# A nanobody against a DUF952 domain-containing protein

This site on a DUF952 domain-containing protein from Rhodohalobacter mixes oily strand residues with charged ones. A binder must cover the oily surface without stripping water from charges that it leaves unpaired.

Target sequence: MSSNLIFHAVSKRNWNEFNKGGFYNPEGSKYDDGIVCVNANQLKDYINQNFKGRRQVLVLVIDKLRLIPKTVYEKEKQIYLIKDRINMDAILDKIYVKPNEEGVFDIEITED

Starting nanobody: EVQLVESGGGLVQAGGSLRLSCVASGIDVSESALAWYRQPPGNERDWVATIILDARIYADSVKGRFTVSRDNAKNTLYLQMNSLEPEDTATYYCWDFRKKIWGQGTLVTVSS

Predicted structure:
């Protein structure tokens, strides 16, 4: 993967709660180690492992080069951890993804 | 001032093809994250496809049938729709998440 894009999945309810004041600032114990983002090739598995049974999920498309907070790559888990609230100008898009009729979030990112 | 103007909608038989255009002004399509949404009659808007940098992302229902692309010289976003089905009947909108602006929409009707 050669893209500077990383991806964060969140429920619509949590997006509405955490998107305030020009920042994406999730709170709760599951974010104590940082905001989890994945590469394009891991997004489908990540969503289906963590959002099974949901009627939709929001995918934030994040440009690593625009991130202000410290970002650490955990090689063993192959995830990025963003260590503070995300500046909104790093979020390039928010995609509403619904599962197919089999309950699978079949999202695929194609790069040129 | 930012504007997005869709065109190319119309009546087409199932199995047919259409290409939608979204002409942008006030933004540079080559550097923007742009998306297609559609609103079937009596329903909410559903995400269809997004193009960001080199990445193209598709909803499961259109994957393999629709292709999003852009022409930077014409500052235009395209949606090539192949193998159209009656369920594709909707008003199609161009969307810029960062600018929070919609186009006016173009109606696509797919007859059986």
């Amino acid at each position: 993967m050669s893209s500077n894009l990383i991806f964060h999945a969140v429920s619509k309810r949590n997006w509405n709660e955490f998107n305030k004041g020009g920042f994406y600032n999730p709170e709760g114990s599951k974010y104590d180690d940082g905001i989890v983002c994945v590469n394009a090739n891991q997004l489908k598995d990540y969503i289906n492992q963590n959002f099974k049974g949901r009627r939709q999920v929001l995918v934030l498309v994040i440009d690593k080069l625009r991130l202000i907070p410290k970002t650490v790559y955990e090689k063993e888990k192959q995830i990025y951890l963003i260590k503070d609230r995300i500046n909104m100008d790093a979020i390039l898009d928010k995609i509403y993804v619904k599962p197919n009729e089999e309950g699978v979030f079949d999202i695929e990112i194609t790069e040129d | 001032e930012v504007q997005l103007v869709e065109s190319g909608g119309g009546l087409v038989q199932a199995g047919g093809s259409l290409r939608l255009s979204c002409v942008a002004s006030g933004i540079d399509v080559s550097e923007s994250a742009l998306a297609w949404y559609r609103q079937p009659p009596g329903n909410e808007r559903d995400w269809v496809a997004t193009i960001i940098l080199d990445a193209r992302i598709y909803a499961d229902s259109v994957k393999g049938r629709f292709t999003v692309s852009r022409d930077n010289a014409k500052n235009t976003l395209y949606l090539q729709m192949n193998s159209l089905e009656p369920e594709d009947t909707a008003t199609y909108y161009c969307w810029d998440f960062r600018k929070k602006i919609w186009g006016q929409g173009t109606l696509v009707t797919v007859s059986s």

Numbering is sequential along each chain, without an antibody scheme. Each mutant alters the incumbent, the best binder so far. All structures and outcomes here are computed, and only experiments could confirm them.

## CDR2 and the target's strands

Is A to P at position 55 likely to make the binder stickier?

Prediction: No, likely far less sticky. Binder A55 only grazes target L5, I109, T110 and E111, yet the mutant finds no reliable binding arrangement. Proline may distort the CDR2 backbone, which hydrogen-bonds to the target on either side.

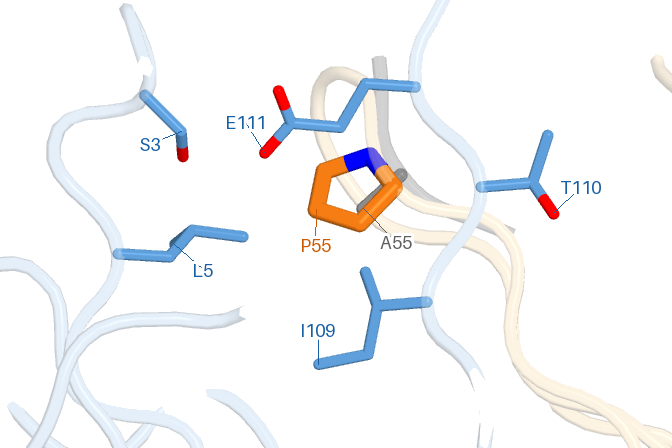
A (gray) to P (orange) at position 55, overlaid on the earlier pose, with target L5, I109, T110 and E111 in blue. The close-ups each come from a single predicted structure, whose polar contacts are dashed; the text counts only contacts that most of the models share.

How would binding shift with T to I at position 50?

Prediction: It would likely weaken sharply. Binder T50 hydrogen-bonds to target D93, whereas the mutant yields no convincing complex. Isoleucine is larger and lacks a hydroxyl, so it may crowd the aspartate without satisfying it.

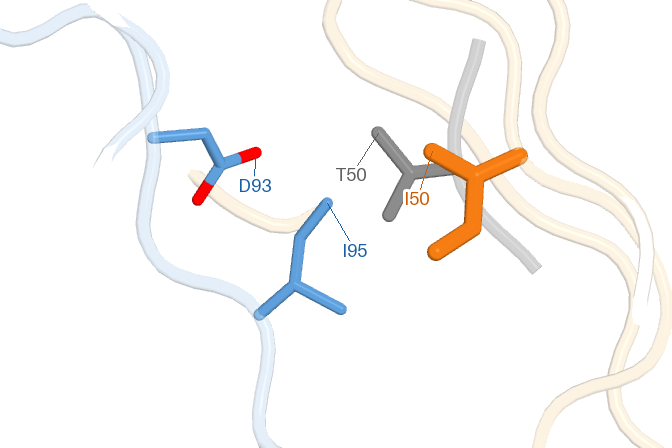
T to I at position 50, with target D93 and I95.

Would D to K at position 54 improve on the incumbent?

Prediction: Yes, an improvement, and K54 is carried forward. It keeps the backbone hydrogen bond to target D112 and adds contact with target E111. A positive charge probably suits this acidic tail better, although binder R98 loses some contacts.

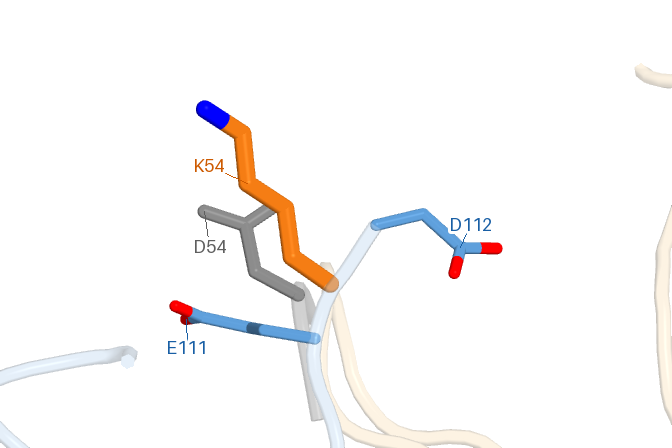
D to K at position 54, with target E111 and D112.

## CDR3 and CDR2 around target L92 and D93

Is W to Y at position 95 likely to tighten binding?

Prediction: No, likely much looser. Binder W95 brushes target D93, and tyrosine makes no lasting contact. The contacts do not explain so large a loss; tryptophan may support the nanobody's own structure.

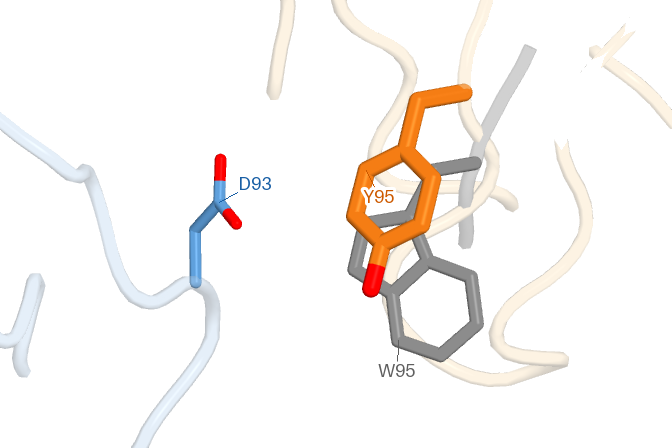
W to Y at position 95, with target D93.

How would binding respond to R to N at position 98?

Prediction: It would probably weaken greatly. Binder R98 hydrogen-bonds to the backbone of target D89 and rests against target L92. Asparagine, probably too short, only skims L92, and the bond from binder T50 to target D93 also disappears.

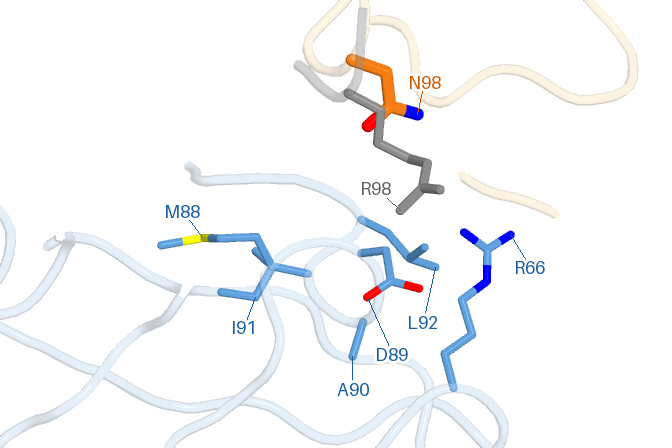
R to N at position 98, with target R66, D89 and L92.

Would L to Q at position 53 give a better binder?

Prediction: Yes, a step forward, and Q53 joins the incumbent. Leucine hardly reaches target S2, while glutamine lies against target L5 and hydrogen-bonds to target D63. That pairing plausibly outweighs the lost backbone bond between binder R56 and target T110.

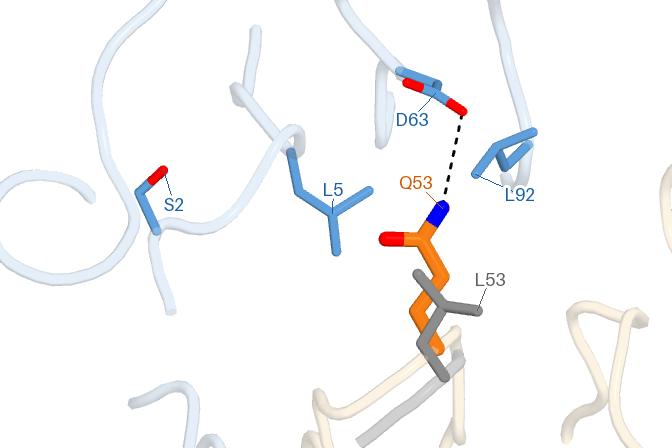
L to Q at position 53, with target S2, L5 and D63.

Is R to P at position 98 likely to make the binder stickier?

Prediction: No, likely less sticky. Proline gives up arginine's hold on target D89 and keeps only a glancing contact with target L92. Its ring cannot donate a hydrogen bond, which may explain the loss.

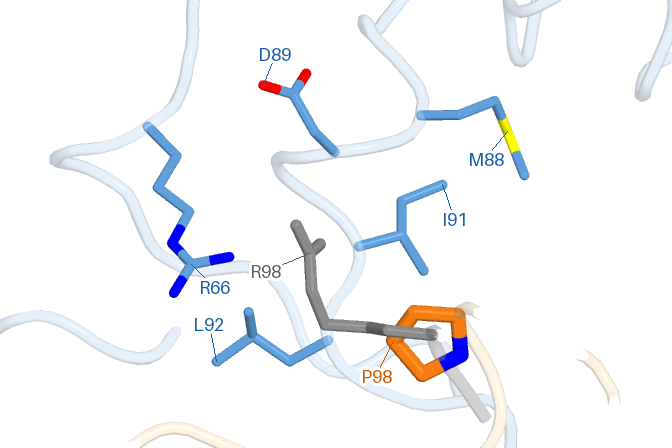
R to P at position 98, with target D89 and L92.

How would binding shift with I to W at position 57?

Prediction: It would likely weaken considerably. Isoleucine sits against target I107 and I109, tryptophan against target V61, I95 and I109. Binder E44 and D46 lose their salt bridges to target K98, suggesting that the bulky ring disturbs the wider fit.

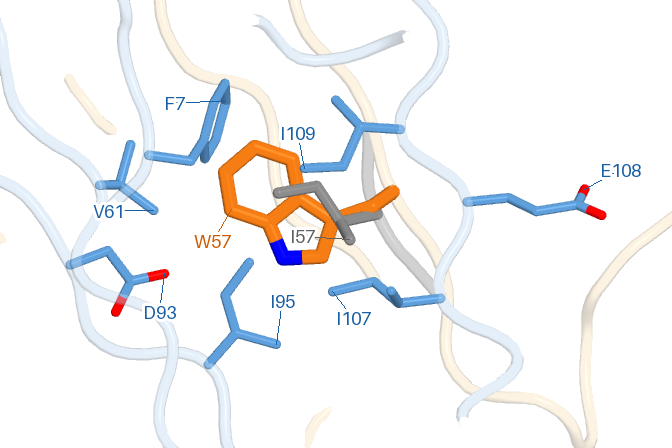
I to W at position 57, with target V61, I95, I107 and I109.

Would R to F at position 98 improve on the incumbent?

Prediction: No, a large setback. Phenylalanine still meets target L92 but loses the bond to target D89, and binder I52 and Q53 leave target L5. Hydrophobic contact alone apparently cannot replace arginine's polar tip.

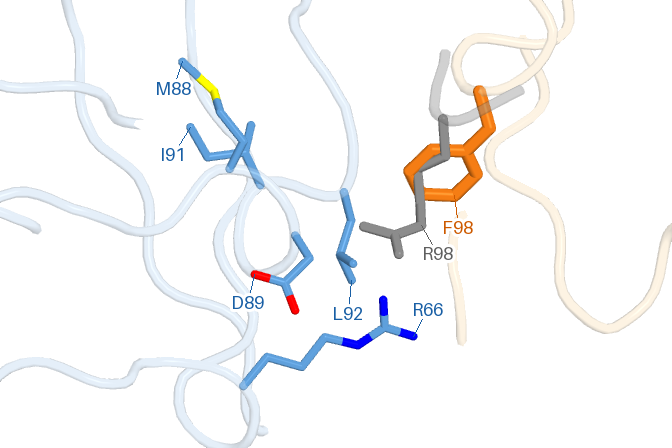
R to F at position 98, with target D89 and L92.

Is F to Y at position 97 likely to strengthen the binder's grip?

Prediction: No, likely a far weaker grip. Binder F97 lies along target I91, L92, D93 and K94, of which tyrosine retains only L92 and D93. The added hydroxyl may be hard to accommodate, displacing the ring.

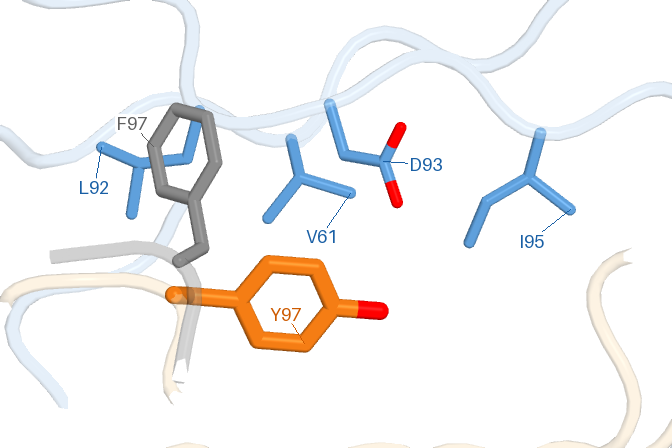
F to Y at position 97, the old binder overlaid on the new pose, with target V61, L92, D93 and I95.

What would F to E at position 97 do to binding?

Prediction: It would probably weaken. Glutamate gains a salt bridge to target K94 but sits near the negative target D93 and abandons target I91 and L92. The bridge seems insufficient to repay the repulsion and lost ring contacts.

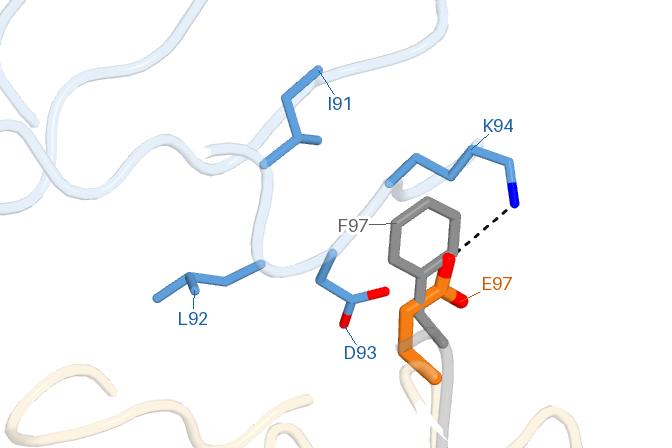
F to E at position 97, with target I91, L92, D93 and K94.

Would R to E at position 98 give a better binder?

Prediction: No, a setback. Arginine lies near the positive target R66, so reversing the charge could remove a repulsion. However, glutamate holds no target residue steadily, suggesting that arginine's contacts with target D89 and L92 matter more.

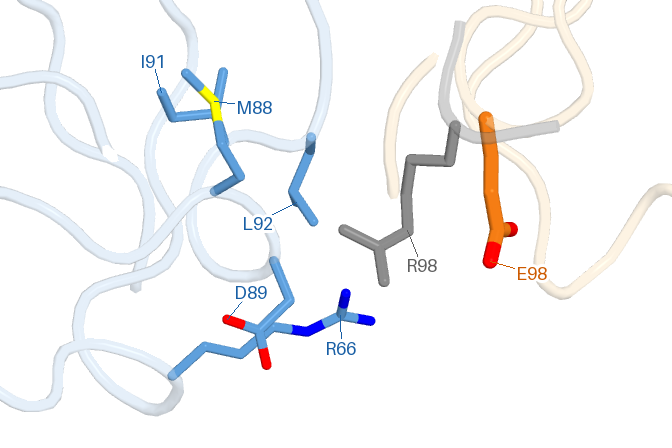
R to E at position 98, with target R66, D89 and L92.

## CDR2 from target L5 to the C-terminal strand

Is A to R at position 55 likely to make the binder stickier?

Prediction: No, likely much less sticky. Arginine replaces alanine's faint contacts with packing against target I109 and E111 and a salt bridge to E111, while binder E44 loses its bridge to target K98. These contacts hardly explain the size of the drop; as with proline, the loop may struggle to accommodate the swap.

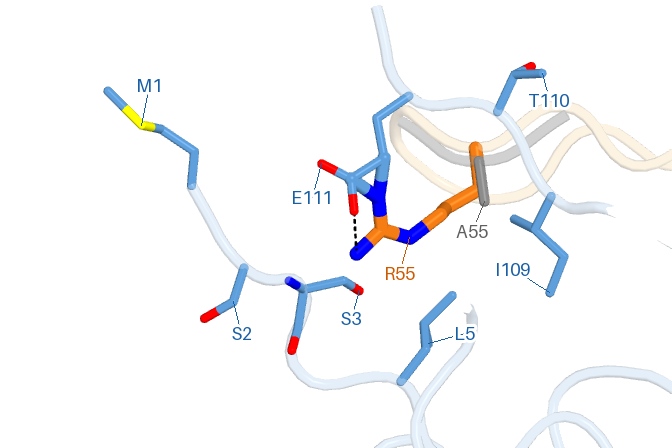
A to R at position 55, with target L5, I109 and E111.

How would binding shift with T to W at position 50?

Prediction: It would likely weaken sharply. Tryptophan spreads over target V61, D93, K94 and I95 but lacks threonine's bond to D93. The binder shifts, probably to make room, and its E44 and D46 lose their bridges to target K98.

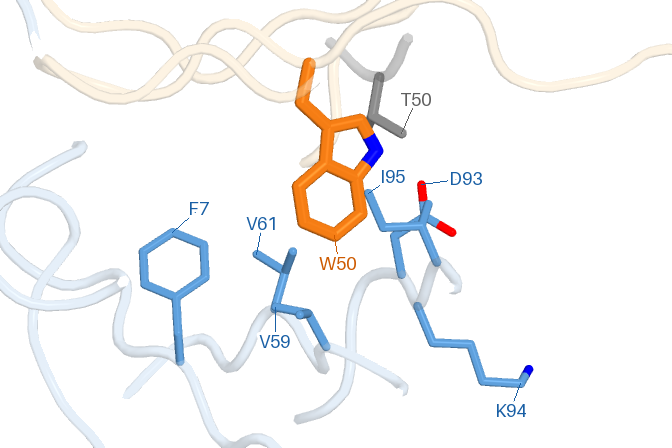
T to W at position 50, with target V61, D93, K94 and I95.

Would Q to S at position 53 improve on the incumbent?

Prediction: No, a major setback. Serine keeps neither glutamine's contact with target L5 nor its hydrogen bond to target D63. Taken with the original leucine, this suggests that the position needs both reach and polarity.

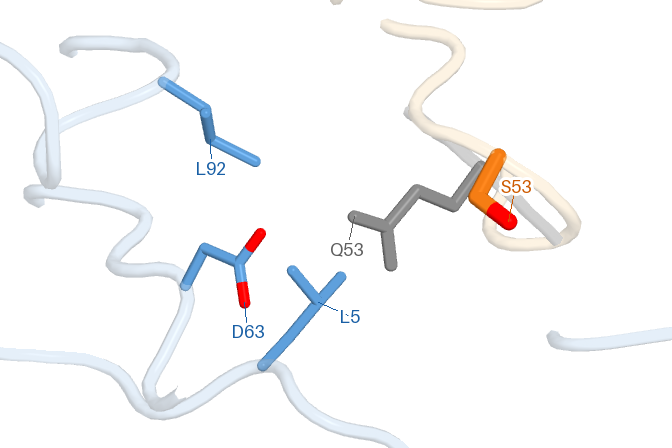
Q to S at position 53, with target L5, D63 and L92.

Is I to V at position 52 likely to tighten binding?

Prediction: Yes, likely tighter, and V52 is kept. Both side chains nestle against target L5, V61 and L92, and binder F97 loses contact with L92, so the contacts do not explain the gain. The smaller valine may simply fit with less strain.

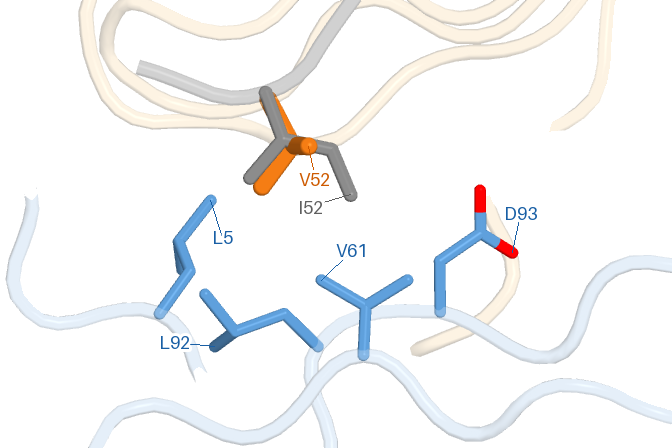
I to V at position 52, with target L5, V61 and L92.

How would binding respond to I to L at position 57?

Prediction: It would probably strengthen, and L57 is kept. Isoleucine touches target I95, I107 and I109, leucine only I109. However, binder W47 now meets target I107, binder Y58 meets target E108, and binder D60 hydrogen-bonds to target N100. Leucine's different branching may let these neighbours settle closer.

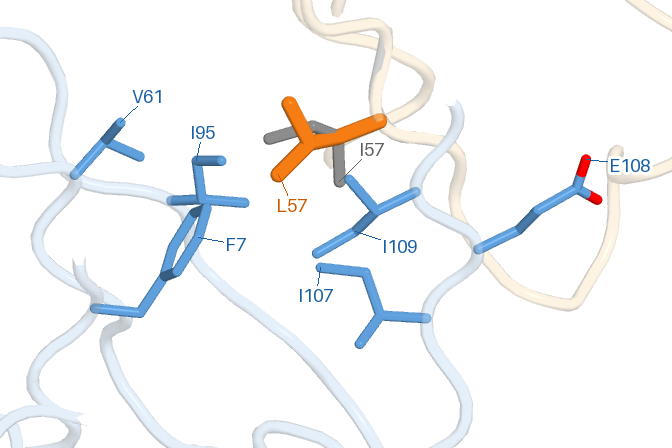
I to L at position 57, with target I95, I107, E108 and I109.

## The whole interface

The best design combines V52, Q53, K54 and L57. It is predicted to bind far better than the starting nanobody, with a confidently modelled interface.

Final sequence: EVQLVESGGGLVQAGGSLRLSCVASGIDVSESALAWYRQPPGNERDWVATIVQKARLYADSVKGRFTVSRDNAKNTLYLQMNSLEPEDTATYYCWDFRKKIWGQGTLVTVSS

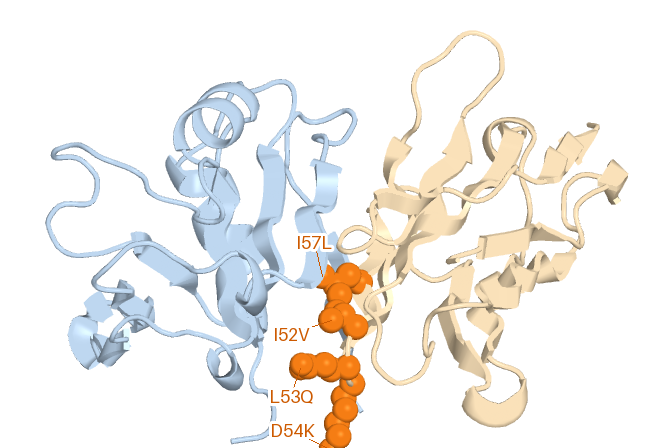
The final complex, target pale blue and binder pale orange, with side chains that differ from the start as orange spheres.

The predictions favor a CDR2 whose backbone pairs with target E108, T110 and D112, with modest aliphatic side chains on the oily patches: binder V52 on target V61 and L92, and binder L57 on target I109. They also favor a small hydroxyl at binder position 50 for target D93, a long amide at 53 for target D63, and lysine at 54 beside the acidic tail.

In CDR3, they favor keeping W95, the plain ring of F97, and R98 reaching the backbone of target D89. Framework salt bridges, from binder E44 and D46 to target K98 and from binder K63 to target D106, complete the interface, though no swap tests them directly.

The predictions disfavor tryptophan at binder positions 50 and 57, isoleucine at 50, serine at 53, and proline or arginine at 55. A new local contact is best judged alongside what the rest of the interface gives up.